# Mutating a minibinder against a Myroides N-acetyltransferase

The binder covers a patch of strands and loops on a RimJ/RimL family protein N-acetyltransferase from Myroides. This surface mixes acidic and basic side chains with a few hydrophobic ones. The binder is a 66-residue minibinder with three helices.

Target sequence: MPTMRNILLRDFNPTEDVVFFENLYNKEENMRFIPFKKGGIIREDVKDRFSPKSDRKLFVVTDIVTSSIIGEAGIYNYESFANEYELGYIMDCNYWNKGLGKEICATLIHKVFNELSGVKAVCRMYQENIASIKVSQANNMILEREDVLDNGRTRLTYVLHKNG

Starting binder sequence: MKLKKYSKKALKLYDEALELAKKYFGSGDAFKKYLKKEFGDDASDKYLIKFLKYYKERLEEKIAEQ

Folding the sequences together gives this model.
Amino acid sequence: MPTMRNILLRDFNPTEDVVFFENLYNKEENMRFIPFKKGGIIREDVKDRFSPKSDRKLFVVTDIVTSSIIGEAGIYNYESFANEYELGYIMDCNYWNKGLGKEICATLIHKVFNELSGVKAVCRMYQENIASIKVSQANNMILEREDVLDNGRTRLTYVLHKNG
Amino acid sequence: MKLKKYSKKALKLYDEALELAKKYFGSGDAFKKYLKKEFGDDASDKYLIKFLKYYKERLEEKIAEQ
Repeated sequence: MPTMRNILLRDFNPTEDVVFFENLYNKEENMRFIPFKKGGIIREDVKDRFSPKSDRKLFVVTDIVTSSIIGEAGIYNYESFANEYELGYIMDCNYWNKGLGKEICATLIHKVFNELSGVKAVCRMYQENIASIKVSQANNMILEREDVLDNGRTRLTYVLHKNG
Repeated sequence: MKLKKYSKKALKLYDEALELAKKYFGSGDAFKKYLKKEFGDDASDKYLIKFLKYYKERLEEKIAEQ
């Protein structure tokens, strides 16, 4: 059951990519559901975000045909446990509603299970983020937990276990 | 994390989770670092209690899987 690929994940290029992410992170629509610093993102913040960290790996997401940057995708240690990973992605709003979120999430799940020896992939989102919920569901992830956070918002935890 | 502001119940759960984390991770460092990342310095007593009960359960599960 082959599927046409539309995206490619690559390493951040600190010479070429900084301006794109500076603009992406300062556009409020892109960051609507992201618990991230609001406004005033500067190039040093972008470089710091993509600098190597022991608890996460970030990728640049590109259009496989044009090589244009679409956004970022990341794999994070989940709750400090080995072989459990949380997934995240942020797309420029110009690329929304084209099925790309589902593909990014699937690519991250594949990396977790086949490249990182992962046994559990996790996505967390505010309950109002319907698009993210649908992406997780489309990747056969199952709702494991609902948390009412200190700020009163409800966060959902979707999980996929390797082999079940 | 500013432990002195929390109730006796929260502090007891914190100590229990810390001991489980030492058992599983080999030290308390991963536990303390995760709490700082998740809560900073500002979690309410009620939310910290809820989270510590959950996280203790996760640690107990992981220890049992060894």

All structures and binding outcomes here are computed predictions, not measurements. Each trial mutates the best design so far, called the parent, and is compared with it.

## 1. Position 58

Proline in place of Arg58, in binder helix 3, leaves the predicted hold on the target far looser than the parent's. The arginine forms salt bridges with target Glu79 and Glu84 and rests against Phe81, though it also lies near the positive Lys120. The variant cannot be placed reliably on the target. Proline removes the charge and probably distorts the helix, and either effect could explain the loss.

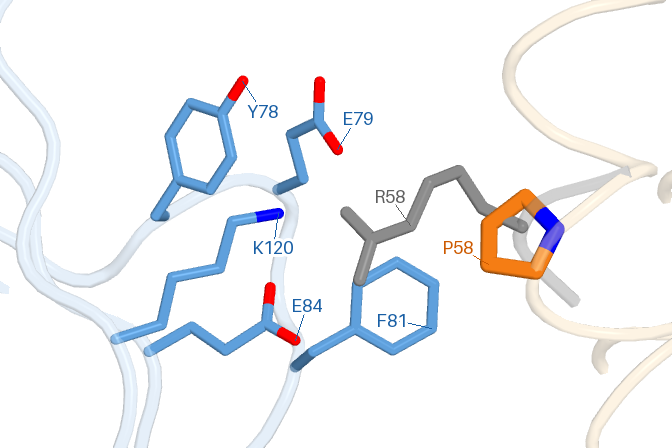
Proline in place of Arg58, overlaid on the parent's pose near target Glu79, Phe81 and Glu84, with the old side chain gray, the new one orange and target residues blue. These views use one predicted model apiece and draw its polar contacts as dashes; the discussion ignores those that don't recur across predictions.

## 2. Position 30

Judged against the parent, a variant with proline in place of Ala30, in helix 2, has a modelled hold that is neither firmer nor looser. The alanine only grazes target Ser80, whereas the proline's backbone forms a hydrogen bond with it. Binder Tyr47 also gains a hydrogen bond to target Arg155, and binder Tyr55 settles against Glu79. These additions bring no clear benefit, and the parent stays.

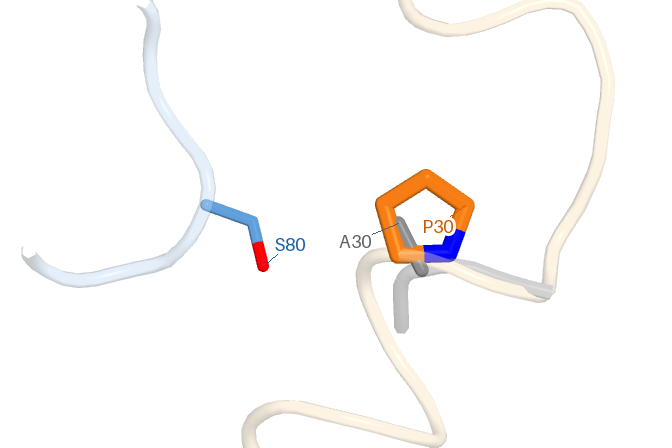
Proline in place of Ala30, beside target Ser80.

## 3. Positions 42 and 54

Glutamate in place of Asp42, in a binder loop, together with glycine in place of Tyr54, in helix 3, seems to hurt predicted binding greatly. Asp42 has only marginal contact with target Asp150, but Tyr54 lies against Glu79 and Arg145 and hydrogen-bonds to both. No dependable binding arrangement emerges. Glycine is the likelier cause, since it removes the whole side chain and favors helices poorly, but the mutations are not tested separately.

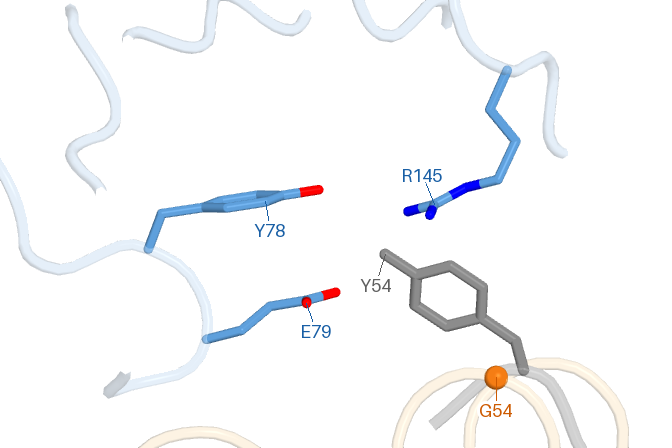
Glycine in place of Tyr54, with target Tyr78, Glu79 and Arg145.

## 4. Position 44

Given threonine in place of Ser44, in the loop before helix 3, the variant is expected to fall short of the parent in binding. Serine hydrogen-bonds to target Asp150 through both backbone and side chain. Threonine keeps these bonds and adds close packing with Asp150, while binder Tyr47 gains a hydrogen bond to Arg155. The contacts do not explain the decline, although a branched side chain may suit this loop less well.

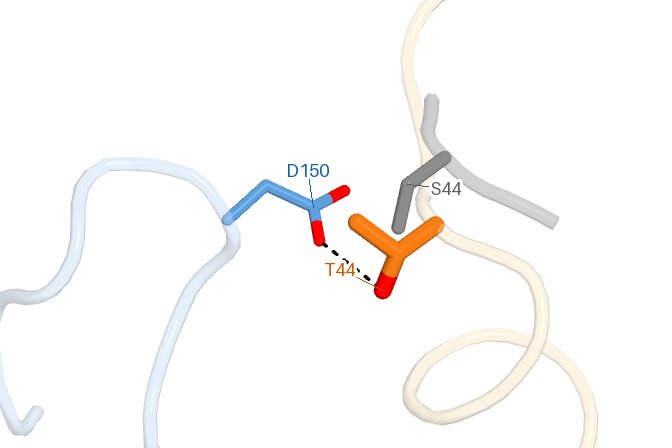
Threonine in place of Ser44, next to target Asp150.

## 5. Positions 47 and 62

Aspartate in place of Tyr47 and leucine in place of Lys62, both in helix 3, leave the computed hold much looser. In the parent, Tyr47 covers target Leu149 and Asp150, while Lys62 flanks Phe81 and pairs with Glu84. The variant's position on the target is uncertain. Aspartate would bring negative charge toward Asp150, and leucine cannot form a salt bridge, so either mutation may be responsible.

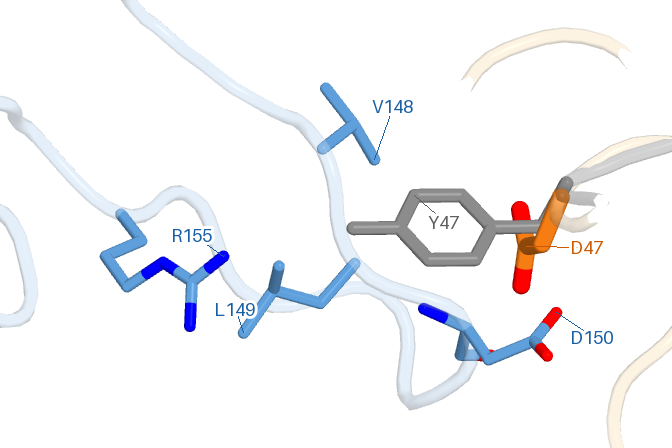
Aspartate in place of Tyr47, overlaid on the parent's pose near target Leu149, Asp150 and Arg155.

## 6. Position 55

With lysine in place of Tyr55, in helix 3, the predicted hold is far looser than the parent's. The tyrosine hydrogen-bonds to the backbone of target Glu79 and sits against Phe81. Lysine retains that bond and adds a salt bridge with Glu79, and binder Tyr47 gains a hydrogen bond to Arg155, but the packing with Phe81 disappears. An extra charge pair apparently cannot replace an aromatic ring here.

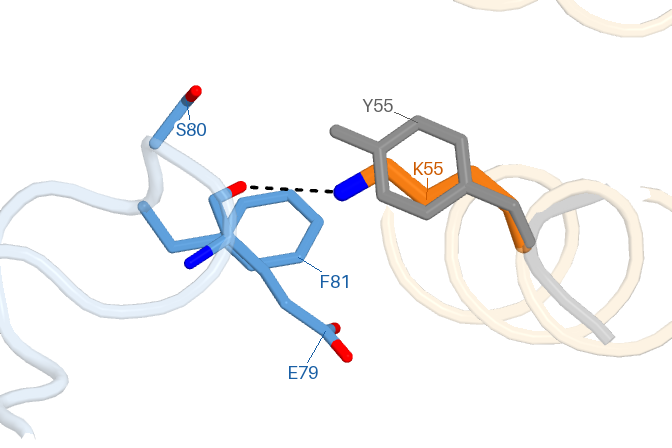
Lysine in place of Tyr55, with target Glu79, Ser80 and Phe81.

## 7. Positions 54 and 55

Glutamine in place of Tyr54, combined with valine in place of Tyr55, appears to hurt modelled binding severely. These helix 3 neighbors together engage target Glu79, Phe81 and Arg145, and without them no credible complex is obtained. Glutamine can hydrogen-bond but lacks a broad ring, and valine is short and has no hydroxyl. The result is consistent with a need for tyrosines here, without showing which matters more.

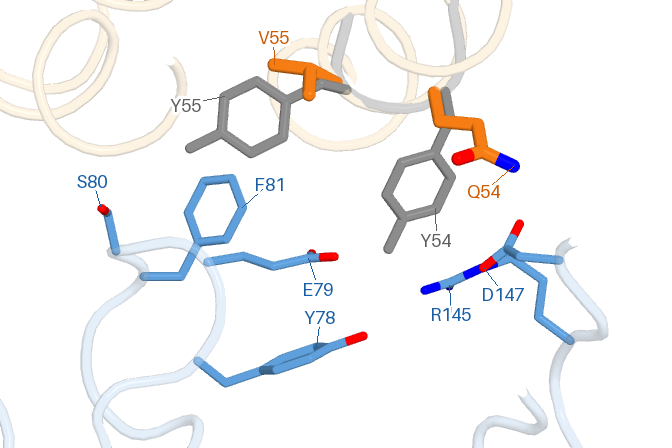
Glutamine in place of Tyr54 and valine in place of Tyr55, overlaid on the parent's pose near target Glu79, Phe81 and Arg145.

## 8. Positions 25 and 30

Given tryptophan in place of Phe25, in helix 1, and proline in place of Ala30, the variant is expected to surpass the parent in binding. Tryptophan lies against target Ser80 and Phe81, as phenylalanine does, and Pro30 again makes a backbone hydrogen bond to Ser80. Binder Lys37 gains a hydrogen bond to the backbone of target Asn77, and binder Tyr55 meets Glu79.

Proline alone makes no clear difference in trial 2, which suggests that the larger ring contributes, perhaps by covering this loop more fully. Tryptophan is not tested alone, so it may depend on the proline. Both mutations are carried forward in the new parent.

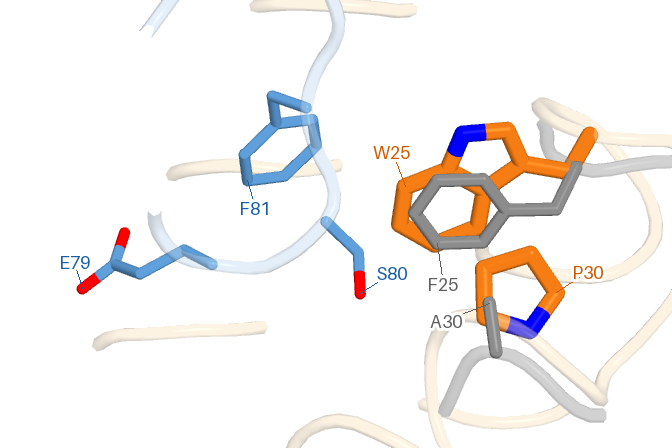
Tryptophan in place of Phe25 and proline in place of Ala30, with target Glu79, Ser80 and Phe81.

## 9. Positions 34 and 58

Asparagine in place of Tyr34, in helix 2, and leucine in place of Arg58 leave the predicted hold far looser. The parent's Tyr34 rests against target Glu79, which also pairs with binder Arg58. The variant has no well-defined placement. Leucine suits a helix but cannot pair with Glu79 or Glu84, and asparagine offers less packing surface than tyrosine. Both losses could contribute.

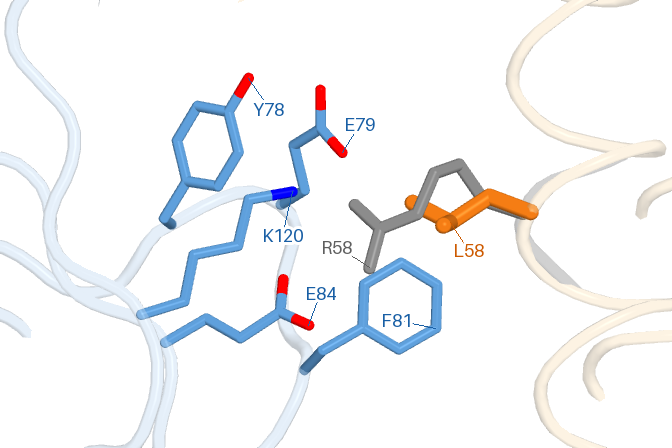
Leucine in place of Arg58, overlaid on the parent's pose near target Glu79, Phe81 and Glu84.

## 10. Position 43

Judged against the parent, a variant with proline in place of Ala43 has about the same computed hold. Either residue only brushes target Asp150. This loop position seems to tolerate a more rigid backbone without gaining from it, and the mutation is not kept.

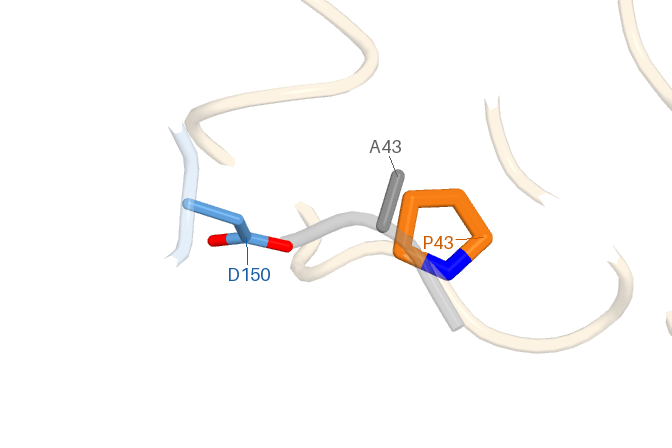
Proline in place of Ala43, near target Asp150.

## 11. Positions 38 and 58

Valine in place of Glu38, in helix 2, with serine in place of Arg58, seems to hurt predicted binding badly. In this parent, Glu38 forms salt bridges with target Arg124 and Arg155, while Arg58 pairs with Glu79 and Glu84. No reliable complex is modelled. Neither replacement is charged, and serine is probably too short to span the arginine's site, but this trial cannot divide the loss between them.

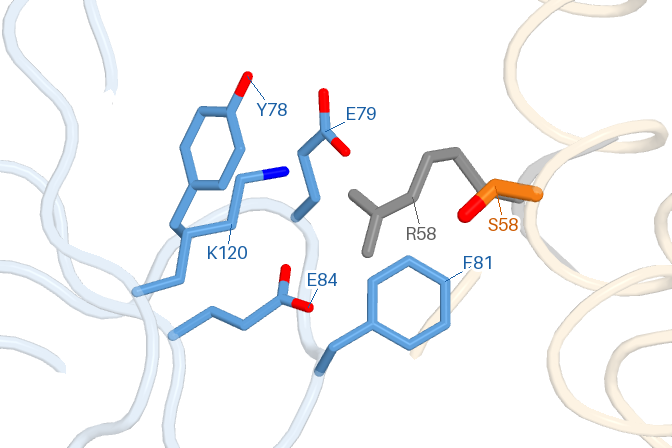
Serine in place of Arg58, overlaid on the parent's pose near target Glu79, Phe81 and Glu84.

## 12. Position 38

Given lysine in place of Glu38, the variant is expected to bind better than the parent. Locally this is surprising, because salt bridges with target Arg124 and Arg155 give way to a positive charge near both. Elsewhere, binder Tyr47 gains a hydrogen bond and binder Lys50 a salt bridge, each with target Asp147. The contacts that Pro30, Lys37 and Tyr55 acquire in trial 8 are lost.

The binder may shift slightly toward Asp147, with the new interactions outweighing the repulsion, but that is an inference. Lys38 is carried forward in the new parent.

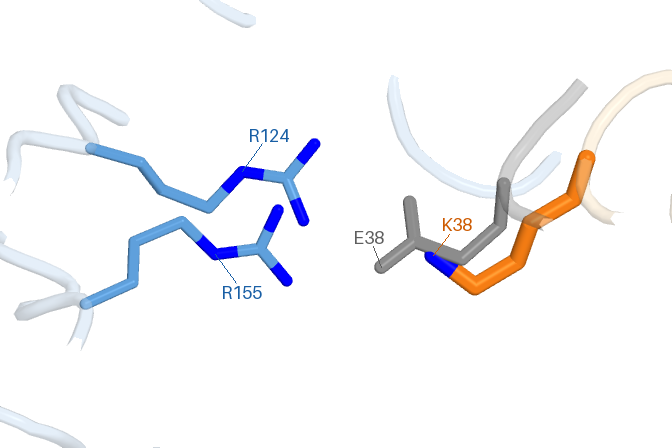
Lysine in place of Glu38, beside target Arg124 and Arg155.

## 13. Positions 11 and 38

Arginine in place of Leu11, in helix 1, and glutamate in place of Lys38 leave the modelled hold looser than the parent's. Neither residue at position 11 makes lasting contact with the target. Glu38 restores the salt bridges with target Arg124 and Arg155, and binder Pro30 and Tyr55 regain their contacts with Ser80 and Glu79, respectively. However, binder Lys37 loses its salt bridge with Asp55, and Tyr47 its hydrogen bond to Asp147. The decline agrees with trial 12, although Arg11 could also affect the binder's fold. The parent keeps Lys38.

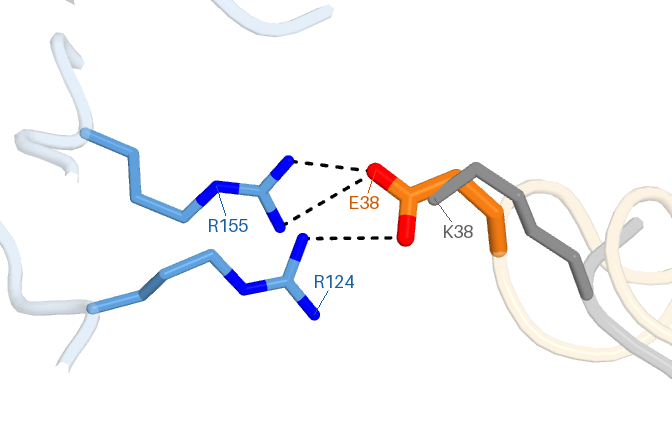
Glutamate in place of Lys38, beside target Arg124 and Arg155.

## 14. Position 57

With alanine in place of Glu57, the predicted hold is neither firmer nor looser than the parent's. This helix 3 position has no persistent target contact before or after the mutation. Alanine suits a helix and removes no interface interaction, which probably explains the tolerance. The parent is retained.

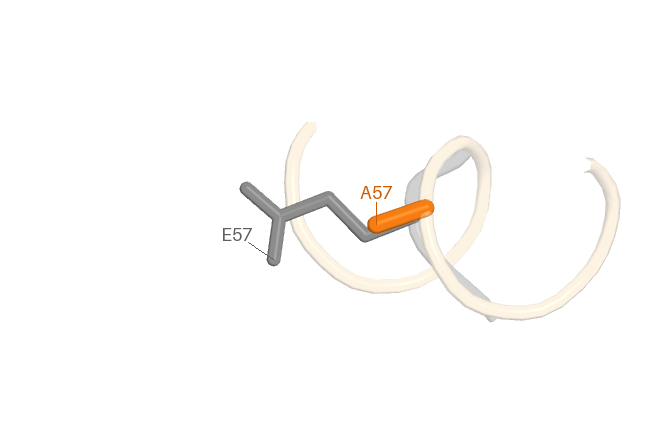
Alanine in place of Glu57, with no target residue close enough to be drawn.

## 15. Positions 34 and 58

Leucine in place of Tyr34, paired with histidine in place of Arg58, appears to hurt computed binding greatly. Both original residues contact target Glu79, and the variant finds no convincing position on the target. Histidine is shorter than arginine and mostly neutral, so it is unlikely to bridge Glu79 and Glu84. The loss of the Tyr34 ring may add to the effect.

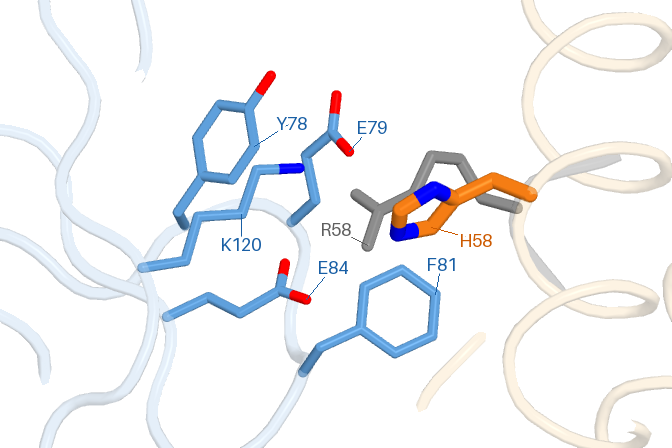
Histidine in place of Arg58, overlaid on the parent's pose near target Glu79, Phe81 and Glu84.

## 16. Positions 24 and 58

Given asparagine in place of Tyr24, in helix 1, and glutamine in place of Arg58, the variant is expected to fall far short of the parent in binding. Both original side chains border target Phe81, and the variant's binding mode is unresolved. Asparagine would cover less of that ring, while glutamine lacks the charge to pair with Glu79 and Glu84. Their separate effects are unknown.

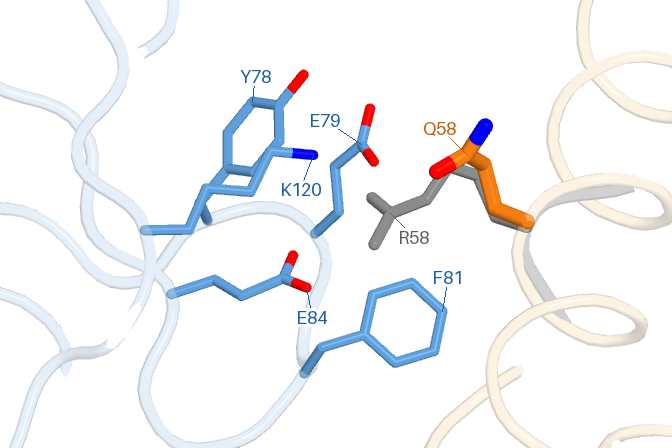
Glutamine in place of Arg58, overlaid on the parent's pose near target Glu79, Phe81 and Glu84.

## 17. Positions 55 and 59

Phenylalanine in place of Tyr55 and isoleucine in place of Leu59, both in helix 3, leave the predicted hold much looser. Phe55 lies against target Glu79 and Phe81 but cannot make the tyrosine's hydrogen bond to the Glu79 backbone. Ile59 still contacts Phe81, and binder Trp25 gains a hydrogen bond to the Ser80 backbone. Taken with trial 6, this suggests that position 55 needs both ring and hydroxyl, although isoleucine's branching may also disturb the helix.

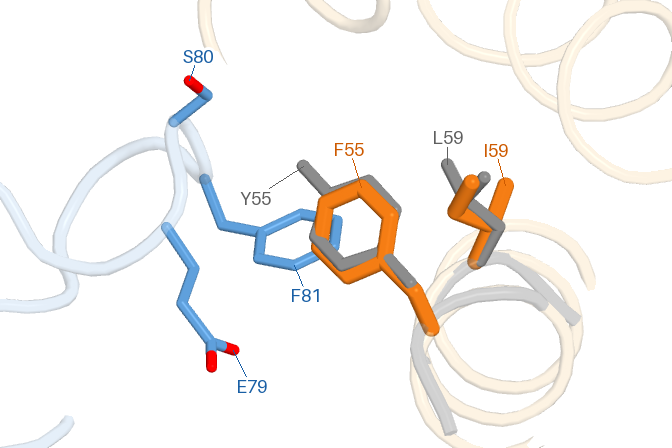
Phenylalanine in place of Tyr55 and isoleucine in place of Leu59, with target Glu79, Ser80 and Phe81.

## The best design and what the target favors

The best design comes from trial 12 and differs from the start by Trp25, Pro30 and Lys38. It is predicted to bind better than the starting design, and its interface is modelled with confidence.

Final binder sequence: MKLKKYSKKALKLYDEALELAKKYWGSGDPFKKYLKKKFGDDASDKYLIKFLKYYKERLEEKIAEQ

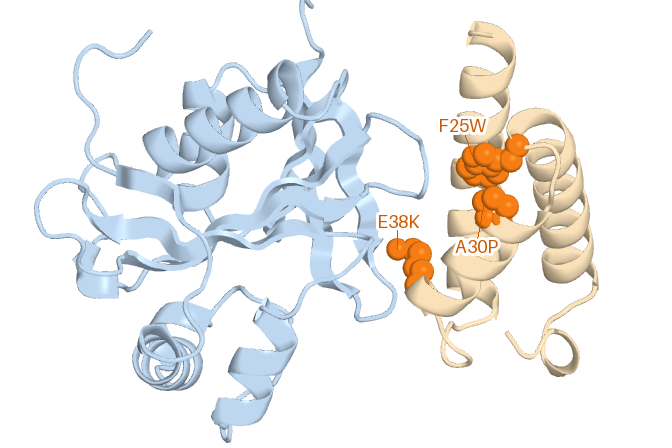
The final complex, with the target pale blue, the binder pale orange and the side chains that differ from the start as orange spheres.

The predictions favor a binder that surrounds target Phe81 with rings and long side chains, supplied by Tyr24, Trp25, Tyr55, Arg58, Leu59 and Lys62. Target Glu79 is met by binder Tyr34, Tyr54, Tyr55 and Arg58, with Arg58 and Lys62 also pairing with Glu84. Position 55 appears to need tyrosine. Every variant lacking Arg58 or Tyr54 fares far worse, though all but the proline at 58 carry a second mutation.

Along target Asp147 to Asp150, the predictions favor serine over threonine at binder position 44, and the best design retains Tyr47 and Lys50. Lysine is preferred to glutamate at position 38 despite the nearby target arginines, and tryptophan is favored at 25 when accompanied by Pro30. Positions 43 and 57 tolerate the substitutions tried.

The changes to avoid are shrinking the interface tyrosines, removing the positive charge at 58 and putting proline at that point in helix 3. An added salt bridge or hydrogen bond is not, by itself, a sign of better predicted binding.